The target is a glutathione S-transferase zeta class-like protein (isoform X1) from Iris pallida, possibly a single domain of it: MGDKFSRDEKIAWSQHHIARGFTALEKLLKGSAGKYATGDEPLLADVFLAPQIFAAINRFQMDMSAYPTLARINEAYDELPAFQAALPARQPDAPSSA

The starting binder is an antibody Fv: VH: EVQLLESGGGLVQPGGSLRLSCAASGFTFSYYSMNWVRQAPGKGLEWVSSIRAYTGKTYYADSLKGRFTISRDNSKNTLYLQMNSLRAEDTAVYYCARLGNNENDIWGQGTLVTVSS VL: QSVLTQPPSASGTPGQRVTISCTGTSSDGVYLESLSWYQQLPGTAPKLLIYGNSNRPSGVPNRFSGSKSGTSASLAISGLRSEDFADYYCGTYDNISKRQVFGGGTRLEIK

Predicted structure:
């Protein structure tokens, strides 16, 4: 019975847990981030983090101003064509994009 | 209180130039991407330009064809729009807006630009 | 041109419910994940009414509600009041082209 909760309740639950994770990541990255999560070149951590921030913004409507380091590195991800091509909005299960 | 206040509008002849300013207060300006949005008399909202908070990268509506330049000065909490080679179709109220994630969550009251002989 | 289409007008009577539609079309395959609605009272600046398809900012009454299914979205206003006379715009952010997009606007008349 995975659908016993309303959609609003499921979204609020997800937002709470994302906020906890992003609060911890913000503290961790504040002292170690460069242009990207671990330095000035994108590494494996960025490959996993970029789609998580995208989903947090677009599916769960998280206020990223609370996480300025994450917001900053997410802007840097926008300049990487490979990261843009991999975003969920461009996957087969998204509304049509040519 | 979070506020945006535009200035610099006025009457200008075709081919002229004008610089708009938007003074921000009540929030950490450097954390936010910013937009200019315009509205011709009796018409709808039209996005003009954006500037990103951290990279400073700029984006423009295709209709501007390189005539406008958006910029910001984080030390003065001020957004600018330099408008060159103005045309009659640029006549509009110009709004400064703060971009939350994807939405314009705070708007100024606008400044009127009239391009006429 | 806008890729978001709204009816140019809508009307309702005090106390009733009205819906305003916003339909996305995309010539380049843009995915419209997050829709916002703006209210513009006569002679004033726009104000954010709905973000993220259905969320209300603080201070927006719950009689304003938003929904989205695919490329189609609706703003519903229940308990219509004379002060709801305004223009309503939908908007979205195109994460591919990095452009803001607005619908053409809907003028709501209270009769």
């Amino acid at each position: 019975m995975g659908d016993k909760f309303s959609r609003d309740e499921k979204i609020a639950w997800s937002q709470h847990h994302i906020a906890r994770g992003f609060t911890a990541l913000e503290k961790l990255l504040k002292g170690s981030a460069g242009k990207y999560a671990t330095g000035d070149e994108p590494l494996l951590a960025d490959v996993f983090l970029a789609p998580q921030i995208f989903a947090a913004i677009n599916r769960f409507q998280m206020d990223m101003s609370a996480y300025p380091t994450l917001a900053r590195i997410n802007e840097a991800y926008d300049e990487l064509p490979a990261f843009q091509a991999a975003l969920p909005a461009r996957q087969p299960d998204a509304p049509s994009s040519a | 209180e979070v506020q945006l206040l535009e200035s610099g509008g006025g009457l200008v002849q075709p081919g002229g130039s004008l610089r708009l300013s938007c003074a921000a207060s009540g929030f950490t300006f450097s954390y936010y991407s910013m937009n200019w949005v315009r509205q011709a008399p009796g018409k709808g909202l039209e996005w003009v330009s954006s500037i990103r908070a951290y990279t400073g990268k700029t984006y423009y509506a295709d209709s501007l064809k390189g005539r406008f330049t958006i910029s910001r000065d984080n030390s003065k909490n001020t957004l600018y729009l330099q408008m060159n080679s103005l045309r009659a179709e640029d006549t509009a109220v110009y709004y400064c807006a703060r971009l939350g994630n994807n939405e314009n969550d705070i708007w100024g009251q606008g400044t009127l630009v009239t391009v006429s002989s | 041109q806008s890729v978001l289409t709204q009816p140019p007008s809508a009307s309702g009577t005090p106390g009733q419910r009205v819906t305003i539609s916003c339909t996305g079309t995309s010539s380049d395959g843009v995915y419209l994940e997050s829709l916002s609605w703006y209210q513009q009272l006569p002679g004033t600046a726009p104000k954010l009414l709905i973000y993220g398809n259905s969320n209300r900012p603080s201070g927006v009454p719950n009689r304003f509600s938003g929904s989205k299914s695919g490329t189609s979205a609706s703003l519903a206003i229940s308990g219509l009041r004379s002060e709801d006379f305004a223009d309503y715009y939908c908007g979205t952010y195109d994460n591919i082209s990095k452009r803001q997009v607005f619908g053409g606007g809907t003028r709501l008349e209270i009769k």

HC and LC mark the binder's heavy and light chains, and residues without either label belong to the target. Numbering runs sequentially along each chain, without an antibody numbering scheme. All structures and binding effects described here come from computational prediction, and none from a laboratory measurement.

The site is largely helical. One stretch offers Phe54, Ile57 and Asn58, followed by a loop bearing Gln61. The next runs from Ser65 and Pro68 to the acidic Glu75, Asp78 and Glu79, with Gln84, Ala89 and Arg90 beyond. Initially, CDR-H1 lies by Ser65 and Pro68, CDR-H2 by Glu75, and CDR-H3 by Ile57 and Asn58, while the light chain reaches Gln61, Asp78, Gln84 and Ala89. Each round modifies the incumbent, the best design so far, and is judged against it.

## Round 1

With HC R52K and LC Y31K/K98N, predicted affinity is much lower. HC Arg52 in CDR-H2 forms salt bridges with Glu75 and Asp78, whereas lysine only rests against Glu75. Arginine's broad guanidinium group may span neighbouring carboxylates in a way that a single amine cannot.

LC Asn98 also gives up the lysine's salt bridge to Asp78 and hydrogen bond to Gln84, and LC Lys31 loses the tyrosine's contact with Ala89. The binder repositions, and HC Asn102 releases Asn58. Losing the charge pairs is a plausible cause, though the changes cannot be separated.

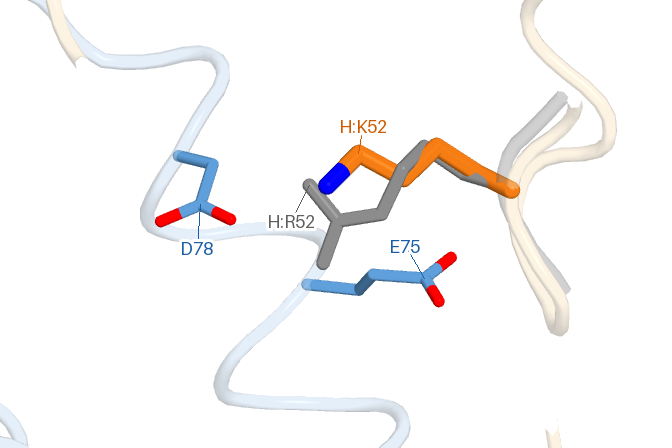
HC R52K beside Glu75 and Asp78, with the old side chain gray, the new one orange and target residues blue. Each close-up shows one of several predicted models, with close polar atoms joined by dashes; only those that persist from model to model count as bonds in the text.

## Round 2

HC Y54A and LC G29P/N95F are predicted to weaken binding severely. No reliable binding arrangement emerges, so only the old contacts can guide us. HC Tyr54 lies across Ala71, Arg72 and Glu75, a surface that alanine is too small to cover. LC Gly29 has no lasting contact, but proline could constrain its loop, and LC Asn95 only grazes Phe54 and Gln84. The lost ring is a natural suspect. The starting design stays.

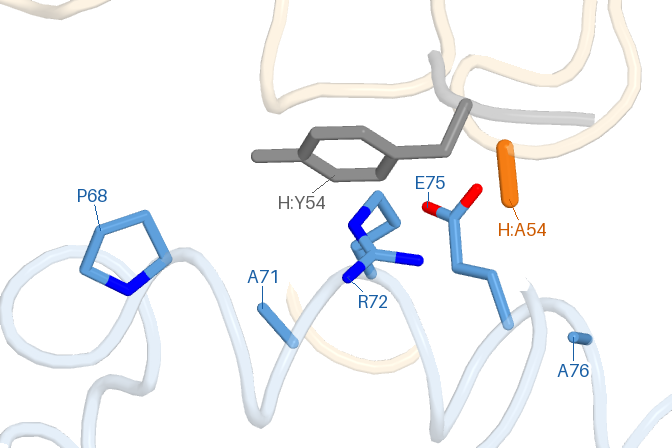
HC Y54A near Pro68, Ala71, Arg72 and Glu75.

## Round 3

The modelled interface deteriorates under LC V30T/Y31W/G52T. LC Trp31 leans on Arg90 where tyrosine met Ala89, and LC Thr30, like the valine, stays clear of the target. LC Thr52 presses against Gln61 more than glycine did, and LC Asn55 joins it. Meanwhile HC Asn102 loses its hydrogen bond to Asn58. Added bulk evidently need not help, although these contacts do not clearly explain the decline.

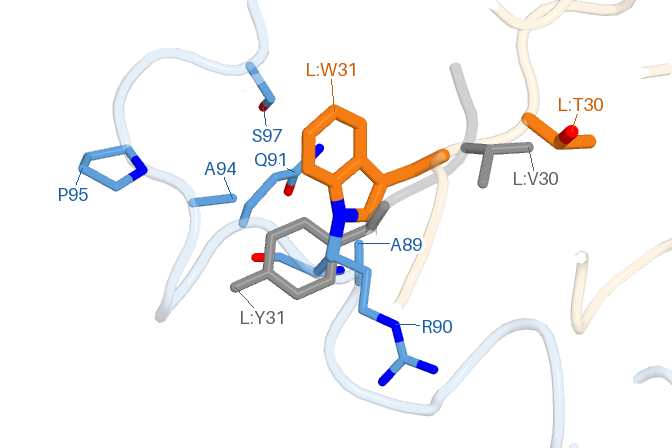
LC V30T/Y31W near Ala89, Arg90 and Gln91.

## Round 4

HC Y31W and LC G29I make predicted affinity far lower. The variant cannot be placed with confidence. HC Tyr31 sits against Pro68, where the larger indole might fit poorly. Alternatively, branched isoleucine may distort CDR-L1, since glycine allows backbone angles that other residues resist. Both ideas remain conjecture.

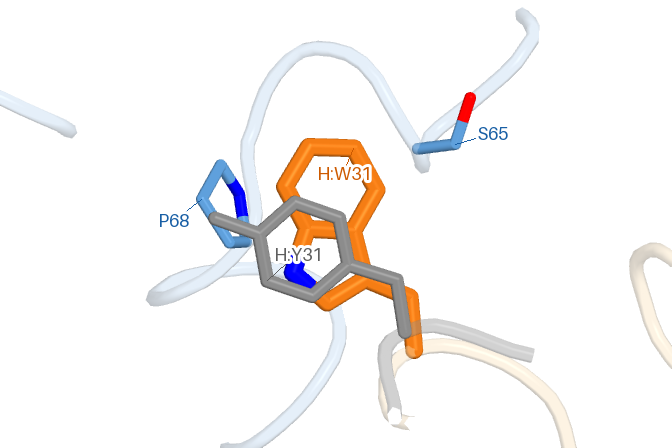
HC Y31W beside Ser65 and Pro68.

## Round 5

Under HC R52G/T55S and LC Y31G, the modelled interface deteriorates sharply, leaving no dependable model of the complex. Glycine removes the HC Arg52 side chain that pairs with Glu75 and Asp78. HC Thr55 touches Glu75 and hydrogen-bonds to it through both backbone and side chain; serine retains the hydroxyl but lacks the methyl. The LC Tyr31 ring beside Ala89 goes too. As in round 1, stripping partners from the acidic patch is a likely contributor.

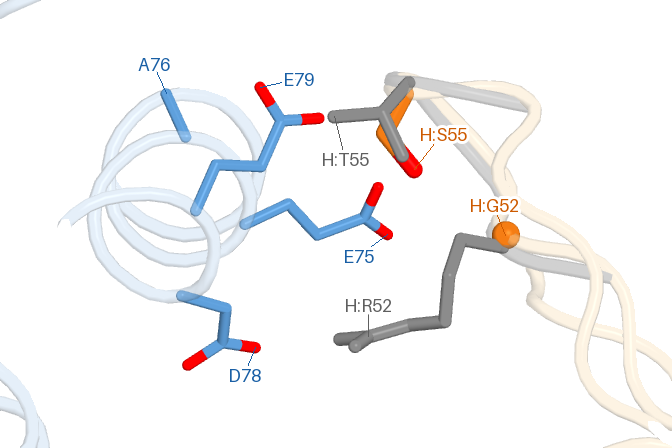
HC R52G/T55S laid onto the earlier design's pose, near Glu75, Asp78 and Glu79.

## Round 6

HC A53H/Y54H and LC I96W are predicted to weaken binding greatly. Again no trustworthy placement results. The backbones of HC Ala53 and HC Tyr54 both hydrogen-bond to Glu75, so this turn lies close to the helix. Histidine could crowd the first position while covering less surface at the second. LC Ile96 has no stable contact, and the effect of tryptophan there is unknown. The starting design is still the incumbent.

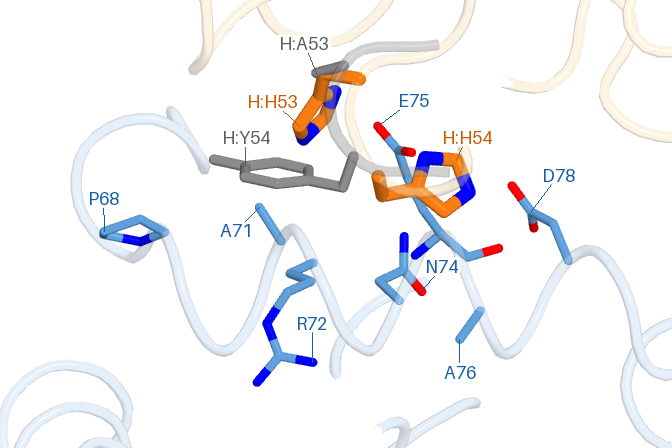
HC A53H/Y54H laid onto the earlier design's pose, near Ala71, Arg72 and Glu75.

## Round 7

With HC Y31R and LC N95Y, the modelled interface improves. HC Arg31 keeps the contact with Pro68 and adds a hydrogen bond to the Ser65 backbone, as suits a long side chain with a polar tip. In CDR-L3, where asparagine only brushed the target, LC Tyr95 settles against Phe54 and Asn58 and hydrogen-bonds to the latter. Tyrosine offers both a ring and a hydroxyl to this mixed surface.

HC Tyr54 now reaches Pro68, and LC Lys98 trades its Asp78 salt bridge for a hydrogen bond to that residue's backbone. Both changes carry forward and share the credit.

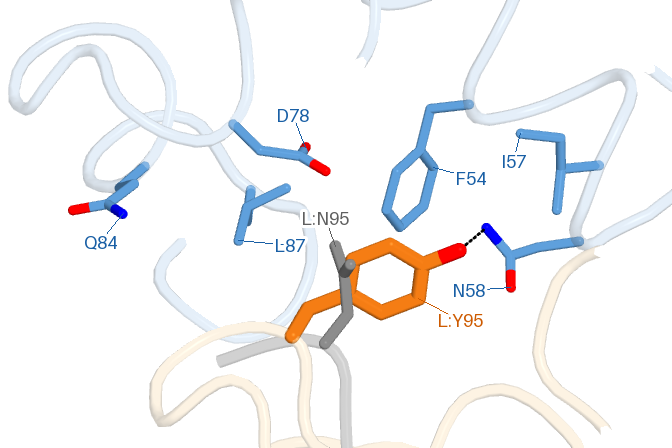
LC N95Y among Phe54, Ile57, Asn58 and Gln84.

## Round 8

Predicted affinity is lower with HC R31Y and LC Y95N/S97R. HC Tyr31 still meets Pro68 but lacks the bond to Ser65, while LC Asn95 leaves Phe54 and Asn58 for a hydrogen bond to Gln84. The binder moves, LC Lys98 also bonds to Gln84, and HC Tyr54 loses Pro68. Neither serine nor arginine at LC 97 engages the target, so undoing round 7 is the likeliest explanation. The incumbent stands.

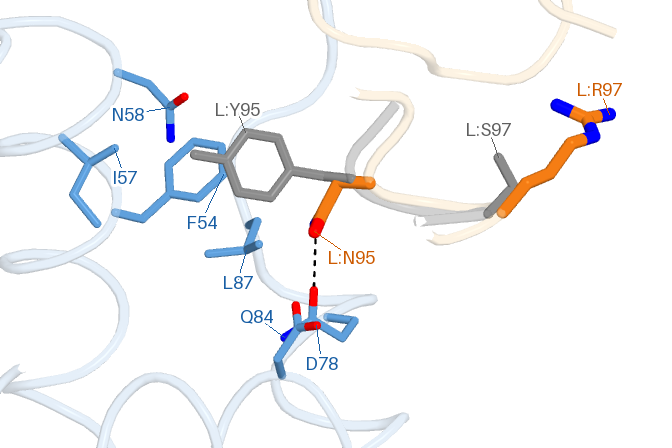
LC Y95N/S97R near Phe54, Asn58 and Gln84.

## Round 9

HC Y32F/E103N and LC N53D are predicted to strengthen binding. HC Phe32 stays against Ser65 without the tyrosine's hydrogen bond. HC Asn103 lightly touches Gln61, where glutamate had no regular partner, and LC position 53 makes no lasting contact before or after. Elsewhere, LC Tyr93 gains a hydrogen bond to Asp78 and LC Lys98 recovers its salt bridge there.

The benefit appears indirect, perhaps helped by removing a negative charge from CDR-H3 near an acidic target surface. All three changes enter the incumbent.

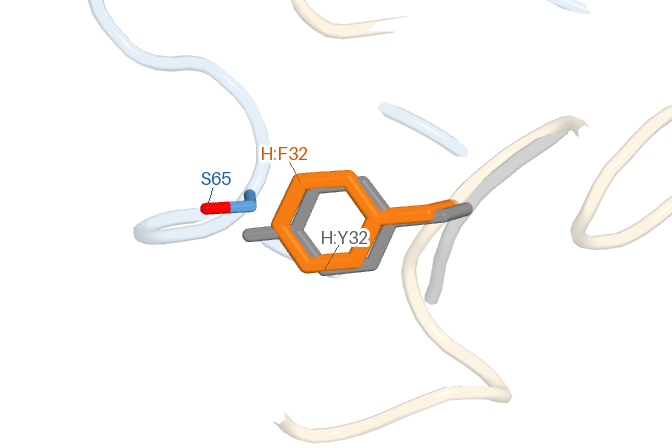
HC Y32F beside Ser65.

## Round 10

After HC T55E and LC G29M/Y51W, predicted affinity is much lower. HC Glu55 loses the threonine's hydrogen bonds to Glu75 and hardly reaches it, probably because the carboxylates repel. LC Met29 loses glycine's faint contact with Ala89. Framework LC Trp51 extends beyond Gln61 to Ile57 and Asn58, but LC Glu33 comes away from Phe54 and LC Tyr95 loses its packing against Asn58. New contacts from HC Arg52 to Glu75 and LC Asn55 to Gln61 do not rescue the variant.

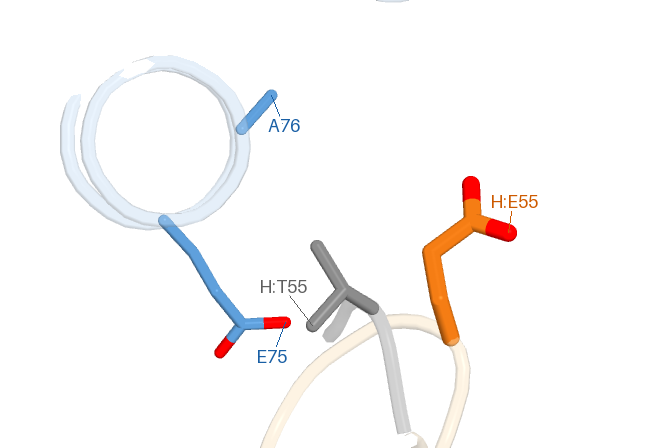
HC T55E beside Glu75 and Ala76.

## Round 11

HC F32Y and LC S54N leave predicted affinity essentially unchanged. The restored hydroxyl hydrogen-bonds to Ser65 again, while LC position 54 stays off the target. Unless the changes cancel, that bond adds little, and the gain in round 9 probably came from the other substitutions. The incumbent keeps HC Phe32.

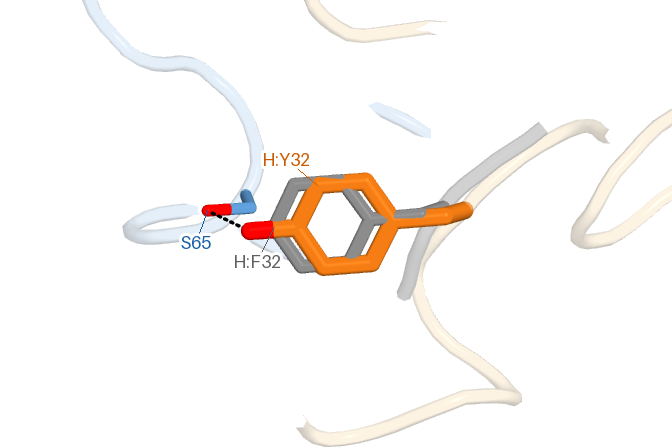
HC F32Y next to Ser65.

## Round 12

With LC D28G/I96R, the modelled interface holds about level. Glycine removes a salt bridge between LC Asp28 and Arg90, and LC Arg96 only skims Gln84 and Arg90, where isoleucine had come to rest against Arg90. LC Tyr95 and LC Lys98 gain hydrogen bonds to Gln84, although the lysine loses its Asp78 salt bridge. These contacts seem exchangeable, and neither change is kept.

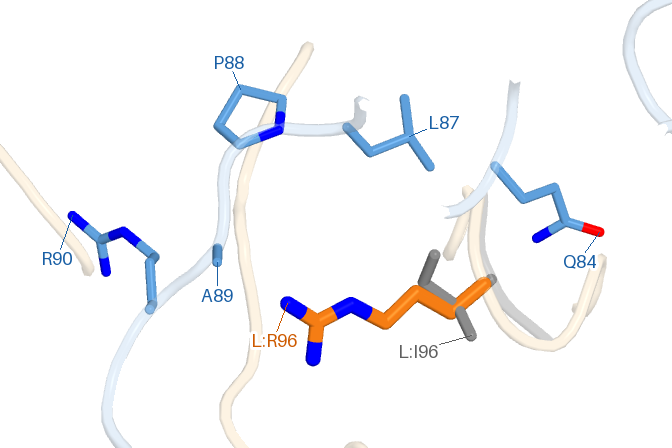
LC I96R near Gln84, Ala89 and Arg90.

## Round 13

LC S34D/Y95D is predicted to weaken binding. LC Asp95 preserves a hydrogen bond to Asn58 but loses the ring's contact with Phe54 and Asn58, suggesting that the bond alone is insufficient. LC Asp34, like serine, only grazes Asn58 and Gln61.

As the binder resettles, HC Arg52 switches from Asp78 to Glu75 and HC Asn102 bonds to Asn58, while HC Tyr54 loses Pro68 and HC Tyr59 loses its hydrogen bond to Glu79. The added negative charge may also count against it.

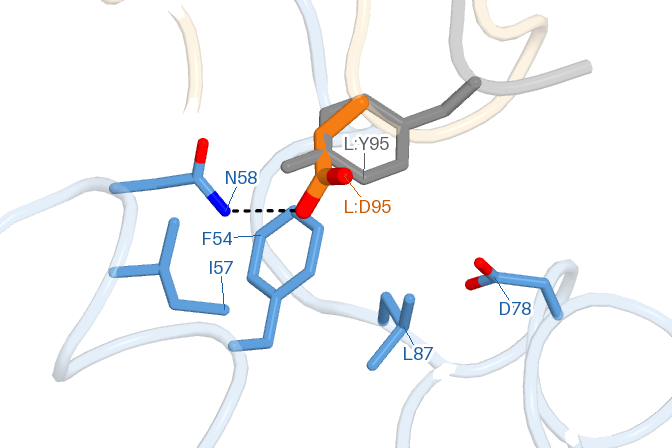
LC Y95D near Phe54, Asn58 and Asp78.

## Round 14

The modelled interface deteriorates drastically with HC R31Y/R52N, and no credible complex is found. The changes remove the arginine that bonds to the Ser65 backbone and the one that pairs with Asp78. Since HC Tyr31 is compatible with a well-defined interface in earlier designs, suspicion falls mainly on HC Asn52, which is short and uncharged. The round 9 design remains the incumbent.

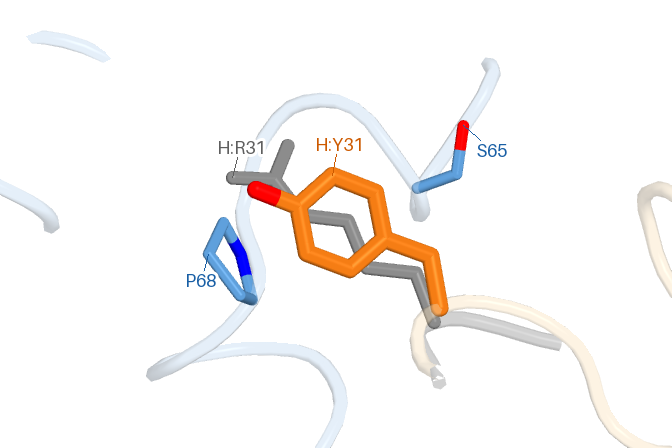
HC R31Y laid onto the earlier design's pose, beside Ser65 and Pro68.

## Round 15

Predicted affinity is higher with HC G100R/D105K and LC S54N. Neither CDR-H3 position holds a steady target contact before or after, and LC Asn54 merely brushes Arg7. The binder shifts, however. HC Lys57 forms a salt bridge with Glu79, and HC Asn101 makes backbone-to-backbone hydrogen bonds with Met64 and Ser65, giving up Ile57 and the Met62 backbone. HC Thr55 loses its packing against Glu75.

A more positive or reshaped CDR-H3 could explain the gain, especially as LC S54N accompanied no benefit in round 11. All three changes are adopted.

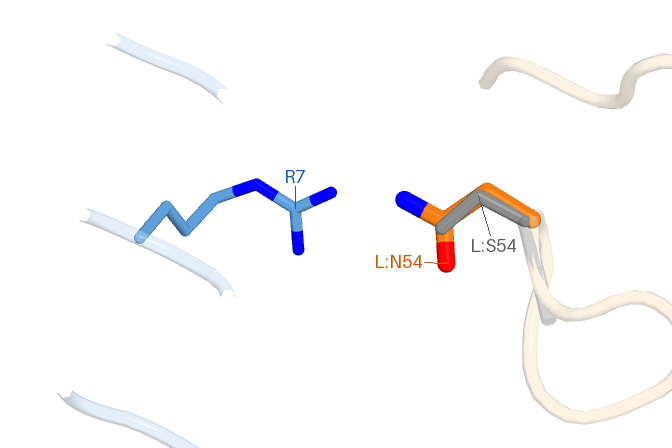
LC S54N near Arg7.

## Round 16

HC R31H and LC V30N/Y95K are predicted to weaken binding substantially. HC His31 loses the bond to Ser65 and only skims Ser65 and Pro68. LC Asn30 grazes Phe54 instead of Ala89 and Arg90. LC Lys95 touches Phe54 and Leu87 and pairs with Asp78, but abandons Asn58.

In the altered arrangement, HC Arg100 also pairs with Asp78 and HC Asn102 meets Gln61, yet HC Asn101 and HC Asn103 lose their bonds to the target backbone. The new salt bridges apparently cannot repay those losses.

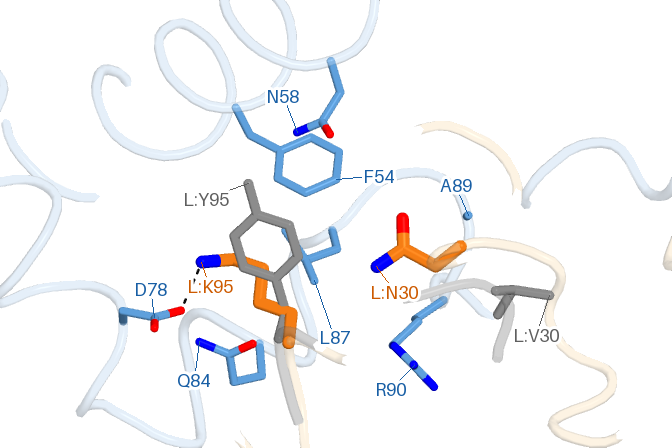
LC V30N/Y95K near Phe54, Asn58, Asp78 and Leu87.

## What this target wants

The best design overall comes from round 15. It carries HC Y31R/Y32F/G100R/E103N/D105K and LC N53D/S54N/N95Y, with a confidently modelled interface and much higher predicted affinity than the start.

Its sequence is: VH: EVQLLESGGGLVQPGGSLRLSCAASGFTFSRFSMNWVRQAPGKGLEWVSSIRAYTGKTYYADSLKGRFTISRDNSKNTLYLQMNSLRAEDTAVYYCARLRNNNNKIWGQGTLVTVSS VL: QSVLTQPPSASGTPGQRVTISCTGTSSDGVYLESLSWYQQLPGTAPKLLIYGDNNRPSGVPNRFSGSKSGTSASLAISGLRSEDFADYYCGTYDYISKRQVFGGGTRLEIK

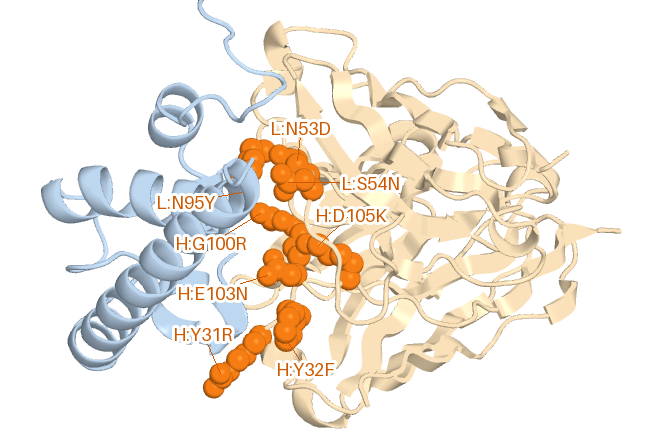
The whole final complex, with the target pale blue, the binder pale orange and side chains that differ from the start as orange spheres.

Because changes always came in groups, preferences for single residues are inferences. The predictions favor positive charges and hydrogen-bond donors around Glu75, Asp78 and Glu79. HC Arg52 is central, supported by HC Lys57, HC Tyr59, LC Tyr93 and LC Lys98. They also favor keeping the CDR-H2 turn intact, with small HC Ala53, aromatic HC Tyr54 along the helix, and HC Thr55 bonding to Glu75.

Elsewhere they favor arginine at HC 31 for Ser65 and Pro68, tyrosine at LC 95 for Phe54 and Asn58, and a more positive CDR-H3 whose asparagines bond to the target backbone from Gln61 to Ser65. Either phenylalanine or tyrosine appears to serve at HC 32.

The predictions argue against replacing HC Arg52, shrinking HC Tyr54, placing an acid opposite Glu75, or exchanging LC Tyr95 for a small or charged residue. Extra bulk in CDR-L1 and new salt bridges that come at the cost of backbone hydrogen bonds also warrant caution.